The starting design was a 64-residue minibinder directed at 3-hydroxyacyl-[acyl-carrier-protein] dehydratase FabZ, an enzyme of bacterial fatty acid synthesis. All structures and effects described here came from comparing computed interfaces, and none was measured.

Target sequence: MDIREIQAALPHRYPMLLVDRVLEVSDDHIVAIKNVTINEPFFNGHFPHYPVMPGVLIMEALAQTAGVLELSKEENKGKLVFYAGMDKVKFKKQVVPGDQLVMTATFIKRRGTIAVVEARAEVDGKLAASGTLTFACGQ

Starting design: GMRFTLKEAAELVAGSSDEEAIEKMRKELAKYLGVSPDDDDITFTYEELLSLNWKFMEYKRENQ

Computed backbone of the complex, before any changes:
């Protein structure tokens, strides 16, 4: 799934679209990437002499990865997806210019309008961030 | 809904679960917001955190 297909699924645009390409997708599992470059707007001030991707934006990228899977489904066309919870968040490795985030989202529970997702972001095969994400999908 | 304390906001803005990094960021955010770093009552929605992150980065750039 290329950027045009991602932009058809997600409403996010520059500078808040944080998914470049989908590598794998199934009914309950998605793998996507973001290339983190020196030209990212979120390095402007974070930090002037030590560029590090803000953790909240790593979690946003994971949320958008899960959102691509859900909003690509025909039954969810035109629906809204909201963050309803974020638990067990861990940051293990800083993300810097030159890194590629490999983002994995696995849907472990769907009940009504609620979905629970285990999400991970990796760089060079090492965990950078993880969490349990809860979404509400509007009807 | 989902709300975050100043400490949780600091962890998310810093992108680190290291306690020293969290404490440093908590003090910096408190100074930016004009609140005590020990303020237990201030909380943020997720949308407020995203906005805070962008505004704080702009503040840091302008005042480096």

The binder rested on the target mainly through its first and third helices. In the first, L12 and V13 made backbone hydrogen bonds to target G55, V56 and H46. The third laid Y46, L50, N53, W54 and M57 across a largely nonpolar surface that included target F42, V56 and Y83. Each new design was compared with the reference, the best design up to that point.

The first design combined Y46F and K60M. Binder Y46 had hydrogen-bonded to target E60 and packed against it, Y83 and M86, while K60 grazed target G45 and P48. The pair was predicted to leave the binder holding the target about as tightly, and the reference stayed. F46 lost the hydrogen bond but added target V56 and M59, so wider packing may have offset the missing hydroxyl.

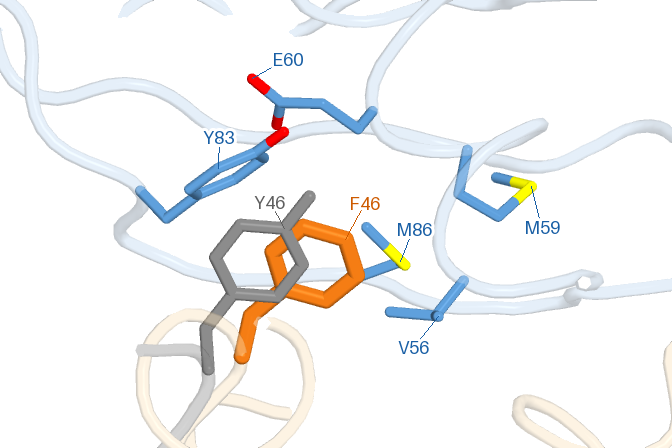
Y46F beside target V56, M59, E60, Y83 and M86, with the old side chain gray, the new one orange and target residues blue. The close-ups each come from a single predicted structure, whose polar contacts are dashed; some don't hold up in repeat predictions, and the text doesn't count them.

F4H changed a residue near the binder's N-terminus that lay against target M86. Predicted binding hardly changed, and the mutation was set aside. Histidine kept the contact, suggesting that a more polar ring could serve here.

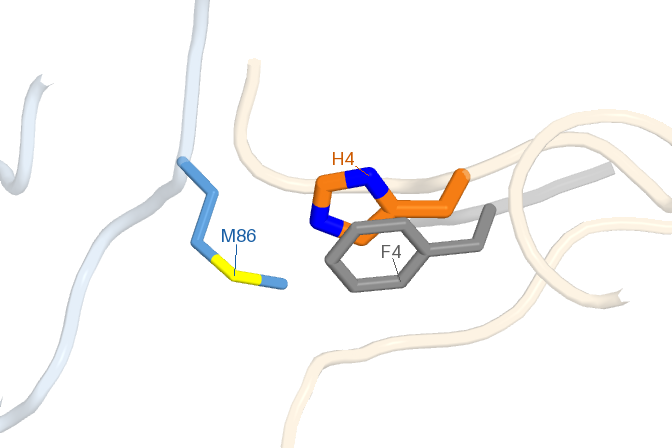
F4H beside target M86.

Next came M25S, M57L and E58I. Binder M25 had packed against target F47, and M57 against target F42, G45 and H46; E58 had no lasting partner. The model indicated a much weaker interface, so none was kept. S25 scarcely reached F47 and L57 lost target H46. Either loss of packing could have mattered.

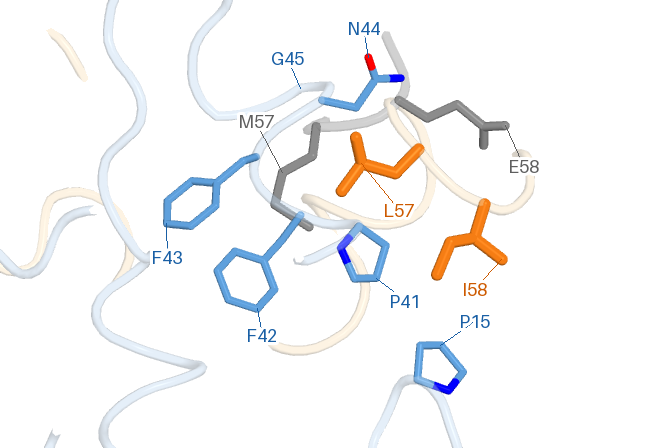
M57L and E58I near target P41, F42, N44 and G45, with the old binder laid onto the new pose.

L12E replaced the leucine that packed against target V56 and F91 while bonding backbone to backbone with G55 and V56. The binder was expected to hold far less tightly, and leucine stayed. No reliable pose emerged, plausibly because burying a charge among nonpolar side chains is costly.

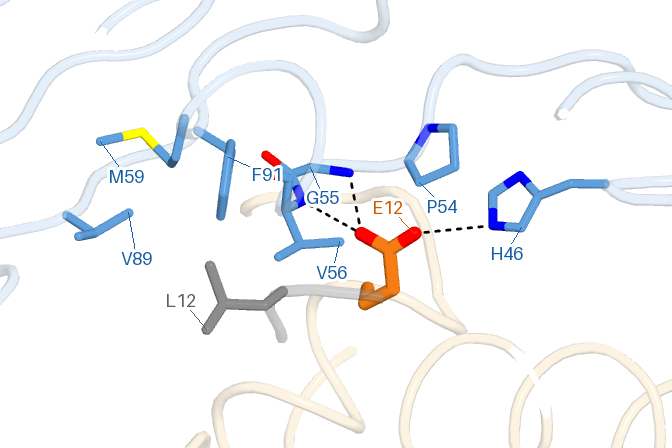
L12E near target G55, V56, M59 and F91.

Consider E11R with M25T, at positions that had touched target F91 and F47, respectively. The pair hurt predicted binding and was dropped. R11 traded F91 for packing and a backbone hydrogen bond at target V89, while the shorter T25 lost F47. Either change could have been responsible.

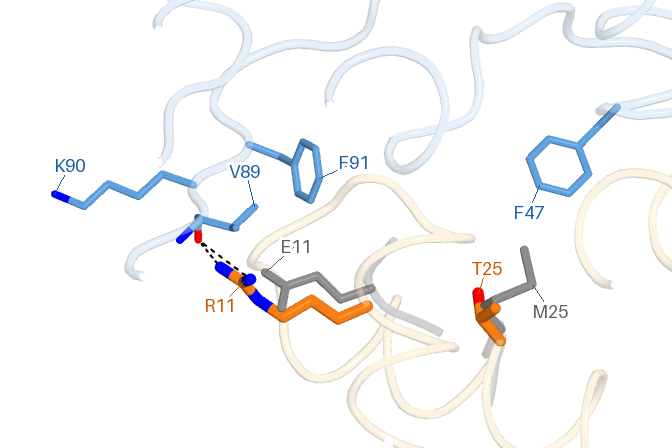
E11R and M25T near target F47, V89, K90 and F91.

S17L altered a loop serine that hydrogen-bonded to the backbone of target F91. In the model the interface weakened greatly, and serine was retained. Leucine only brushed target K90, and binder E11 lost F91. Without a polar side chain, the loop apparently lost an anchor.

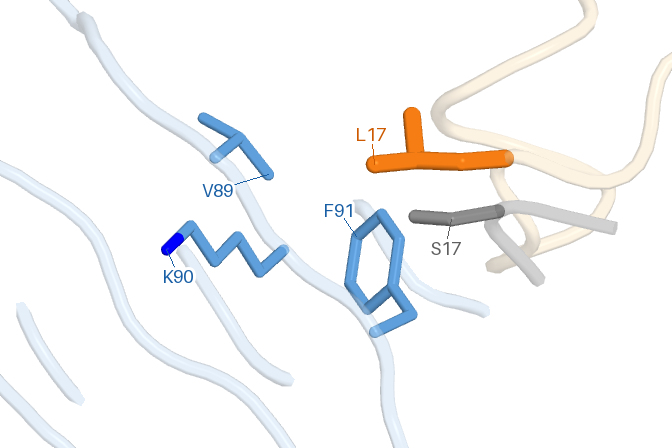
S17L near target V89, K90 and F91.

V13I enlarged a residue whose backbone hydrogen-bonded to target H46. It was predicted to leave the binder holding more tightly, and this design became the reference. I13 made the same bond, so the contacts did not explain the gain.

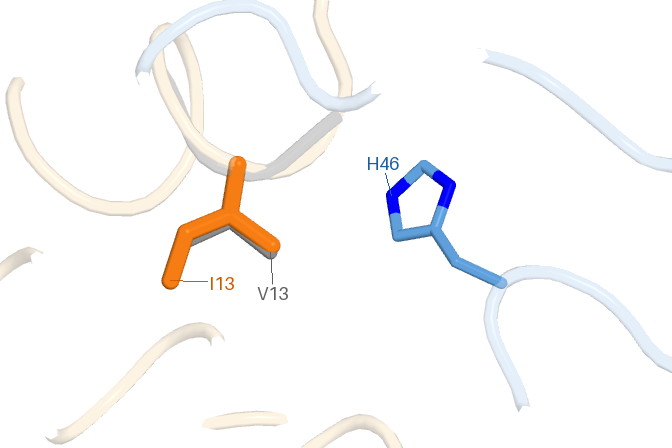
V13I beside target H46.

Take M57Y, at the methionine that lay against target F42, G45 and H46. It reduced predicted binding and was discarded. Tyrosine kept the latter two partners but lost F42, perhaps because a rigid ring fitted the site less well than an aliphatic chain.

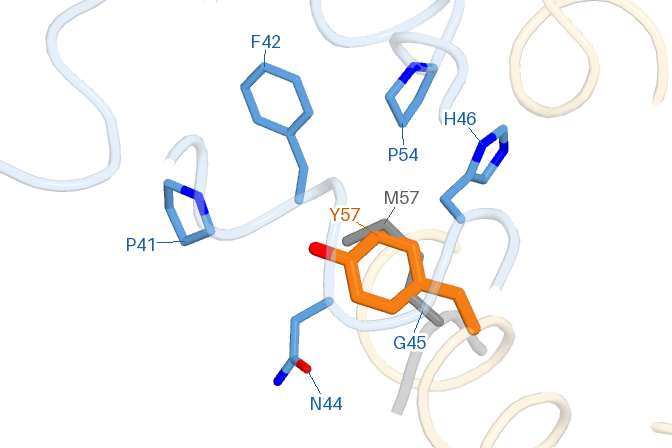
M57Y near target F42, G45 and H46.

Another design carried E11Q, L12M and Q64Y. Binder E11 had touched target F91, L12 target V56 and F91, and Q64 target P48. The modelled interface was about as strong, leaving the reference in place. Q11 added a bond to the backbone of target V89, M12 also reached target M59 and M86, and Y64 lost P48. These changes may have balanced, or each mattered little.

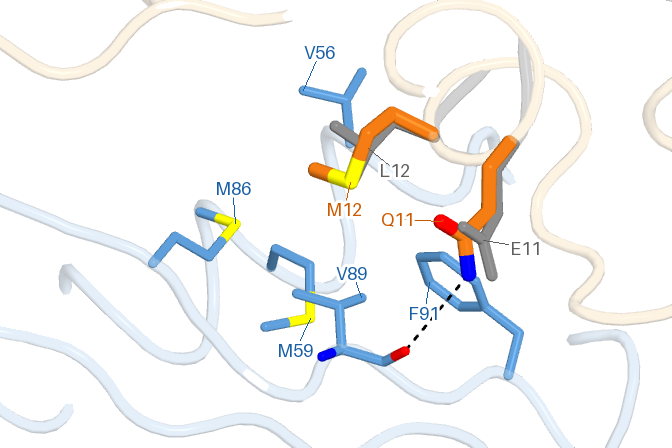
L12M and E11Q near target V56, M59, M86, V89 and F91.

L49N changed a third-helix leucine that rested on target V56 in the reference. Computed binding was far weaker, and the mutation was abandoned. The design had no dependable pose. A polar amide may have spoiled the packing against V56 or unsettled the binder's own fold.

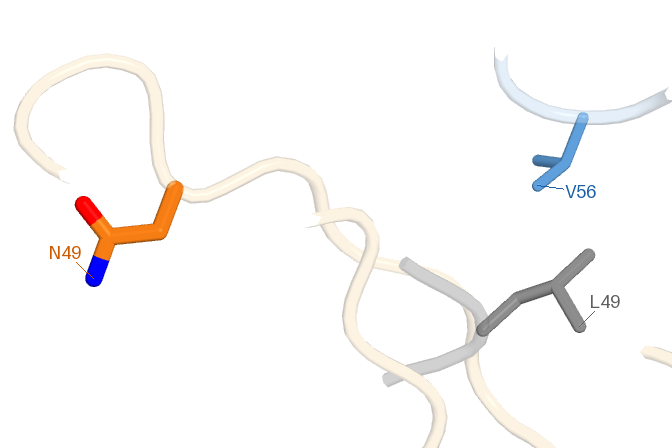
L49N near target V56, with the variant laid onto the earlier design's pose.

Now consider L12I with L50F. Binder L12 had packed against target V56 and F91, and L50 against target M16 and V56. Predicted binding fell sharply, so both leucines stayed. I12 preserved its contacts, whereas F50 left V56 for target L57 and E60; binder L49 also lost V56, and Y46 its packing on E60. The bulky ring may have displaced its neighbours, although L12I could not be excluded as the cause.

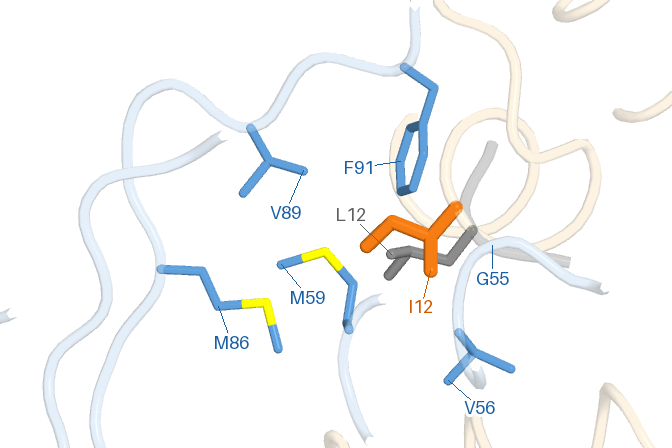
L12I near target G55, V56 and F91.

L50M was paired with N53D, which changed an asparagine lying on target P54 and V56. The model gave a weaker interface, and neither was adopted. M50 exchanged target M16 for L57 and E60, while D53 kept its partners. The shifted packing or the new charge on a nonpolar patch could account for the loss.

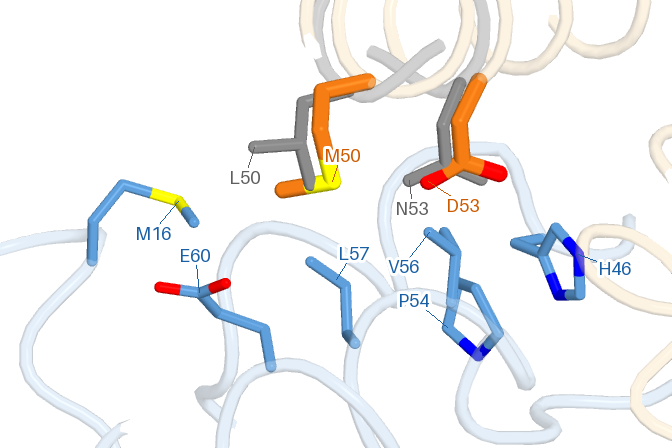
L50M and N53D near target M16, P54, V56, L57 and E60.

The next design combined A14I and N53T. Binder A14 had barely reached target H46 and V52, and N53 lay on target P54 and V56. The pair tightened predicted binding, and this design became the reference. I14 packed against target F47 and made a backbone hydrogen bond to target Q94, while T53 kept its contacts without adding charge. Both suited nonpolar surroundings, but their contributions were not separated.

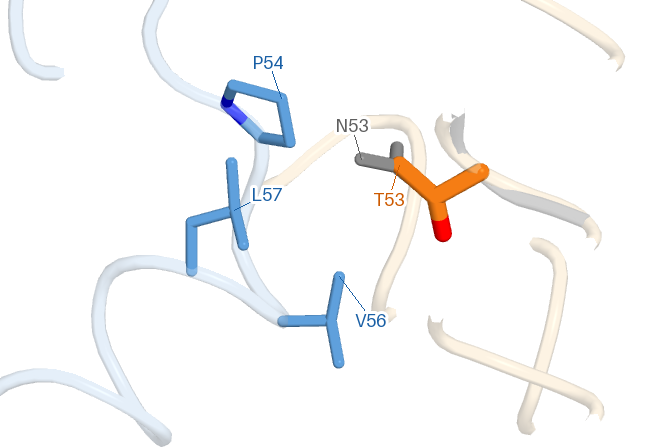
N53T near target P54, V56 and L57.

Take E11R with Y46H. Binder E11 still touched target F91, and Y46 now packed against target V56, Y83 and M86 while bonding to E60. The pair badly hurt predicted binding, and the reference stood. R11 bonded to the backbone of target V89, but binder H46 retained only Y83, and L12, I14 and S17 each lost a contact. The smaller ring may have loosened the whole seating.

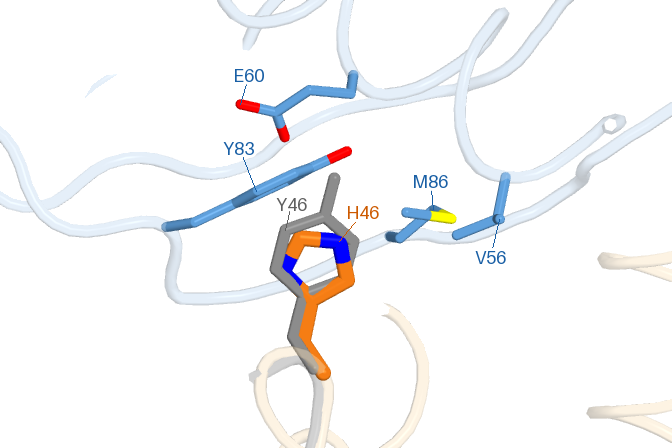
Y46H near target V56, E60, Y83 and M86.

Y46H was then made alone, replacing the same well-connected tyrosine. The modelled interface was much weaker, and tyrosine remained. Histidine again touched only target Y83, and binder W54 lost target M16. This mutation was thus enough for a large loss, presumably through its shorter reach.

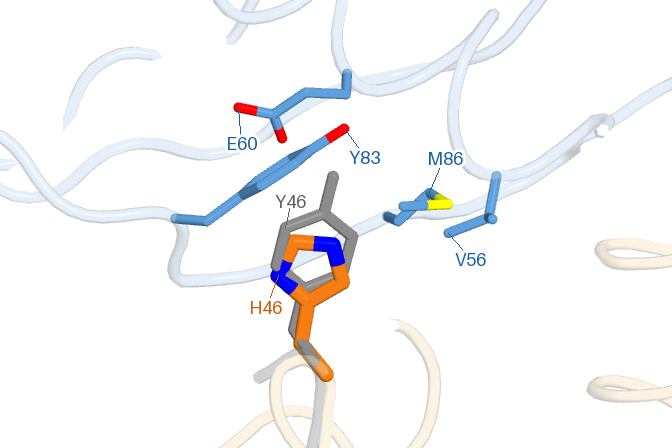
Y46H alone, near target V56, E60, Y83 and M86.

E11R and Y46H were next joined by M57I, at the methionine covering target F42, G45 and H46. This design was predicted to bind more tightly, and it became the reference with all three mutations. I57 kept all three partners, while R11 and binder H46 behaved as before. Binder I13 gained a backbone bond to target G55, W54 reached target L57 and K60 met target G45, though F4, L12 and S17 each lost a contact. Only M57I distinguished this design from the earlier E11R and Y46H pair, so it made the difference in this background. Its branched side chain may have reseated the third helix.

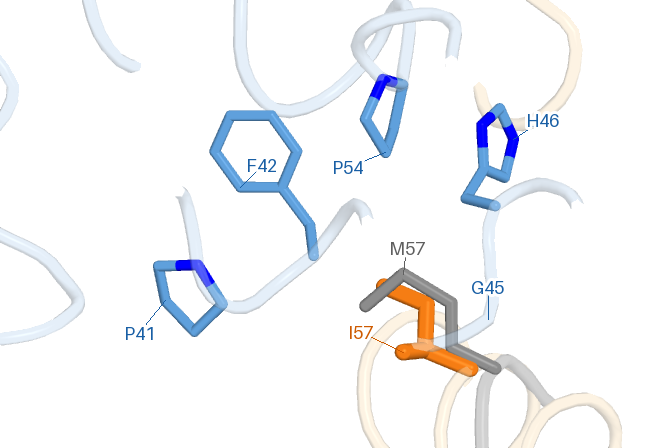
M57I near target P41, F42, G45, H46 and P54.

Consider S17D with K60M. Binder S17 now only grazed target F91, and K60 lay on target G45. Predicted binding was about the same, and the reference was kept. D17 packed against F91 and bonded to its backbone, R11 also reached F91, and M60 kept G45. The added contacts brought no clear benefit, perhaps because aspartate must shed water to make them.

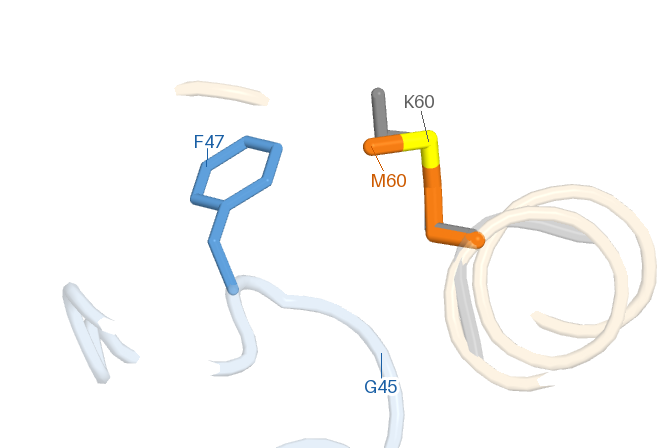
K60M near target G45 and F47.

H46K, K60W and Q64V changed binder residues touching target Y83, G45 and P48, respectively. The model showed a far weaker interface, and none was kept. K46 formed a salt bridge with target E60 and W60 added target F47, but I14 lost its bond to target Q94 and I57 lost target H46. The new side chains may have shifted the binder, though no single one could be blamed.

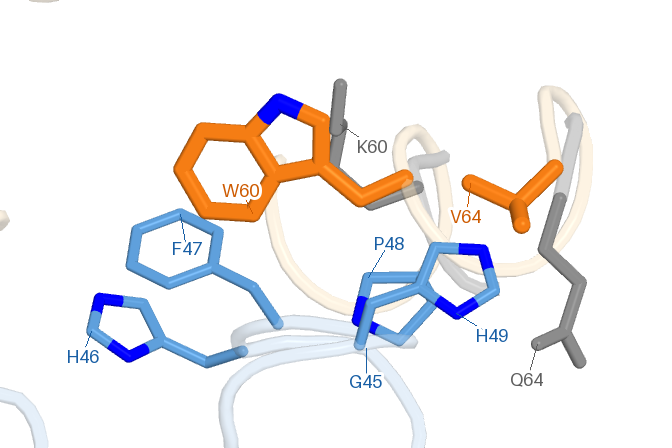
K60W and Q64V near target G45, H46, F47 and P48.

The best design carried E11R, V13I, A14I, Y46H, N53T and M57I. Its interface was confidently modelled, and its predicted binding far exceeded that of the starting design.

Final design: GMRFTLKEAARLIIGSSDEEAIEKMRKELAKYLGVSPDDDDITFTHEELLSLTWKFIEYKRENQ

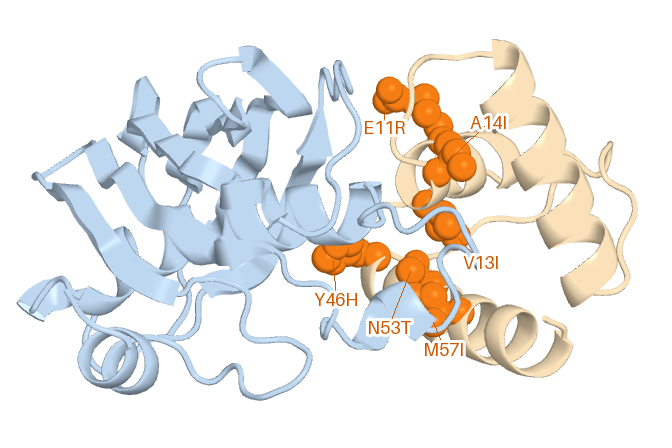
The final complex, with the target pale blue, the binder pale orange and side chains that differ from the start as orange spheres.

For this target, the predictions favor backbone hydrogen bonds from binder positions 12 and 13 to target G55, V56 and H46, surrounded by nonpolar packing. They favor leucine or methionine at 12, isoleucine at 13 and leucine at 49 against target V56. The best design also had I14 and M25 on target F47, T53 on target P54 and V56, and W54, never varied, spanning target P15, M16, P41, F42 and L57. Position 57 did best with an aliphatic chain covering target F42, G45 and H46 together. Position 46 suited tyrosine or phenylalanine, with histidine succeeding only alongside R11 and I57, and position 17 suited a small polar residue.

The predictions argue against glutamate at 12, leucine at 17, asparagine at 49 and tyrosine at 57. Less certainly, since other mutations accompanied them, they disfavor shortening M25, replacing L50 and placing a charge at 53.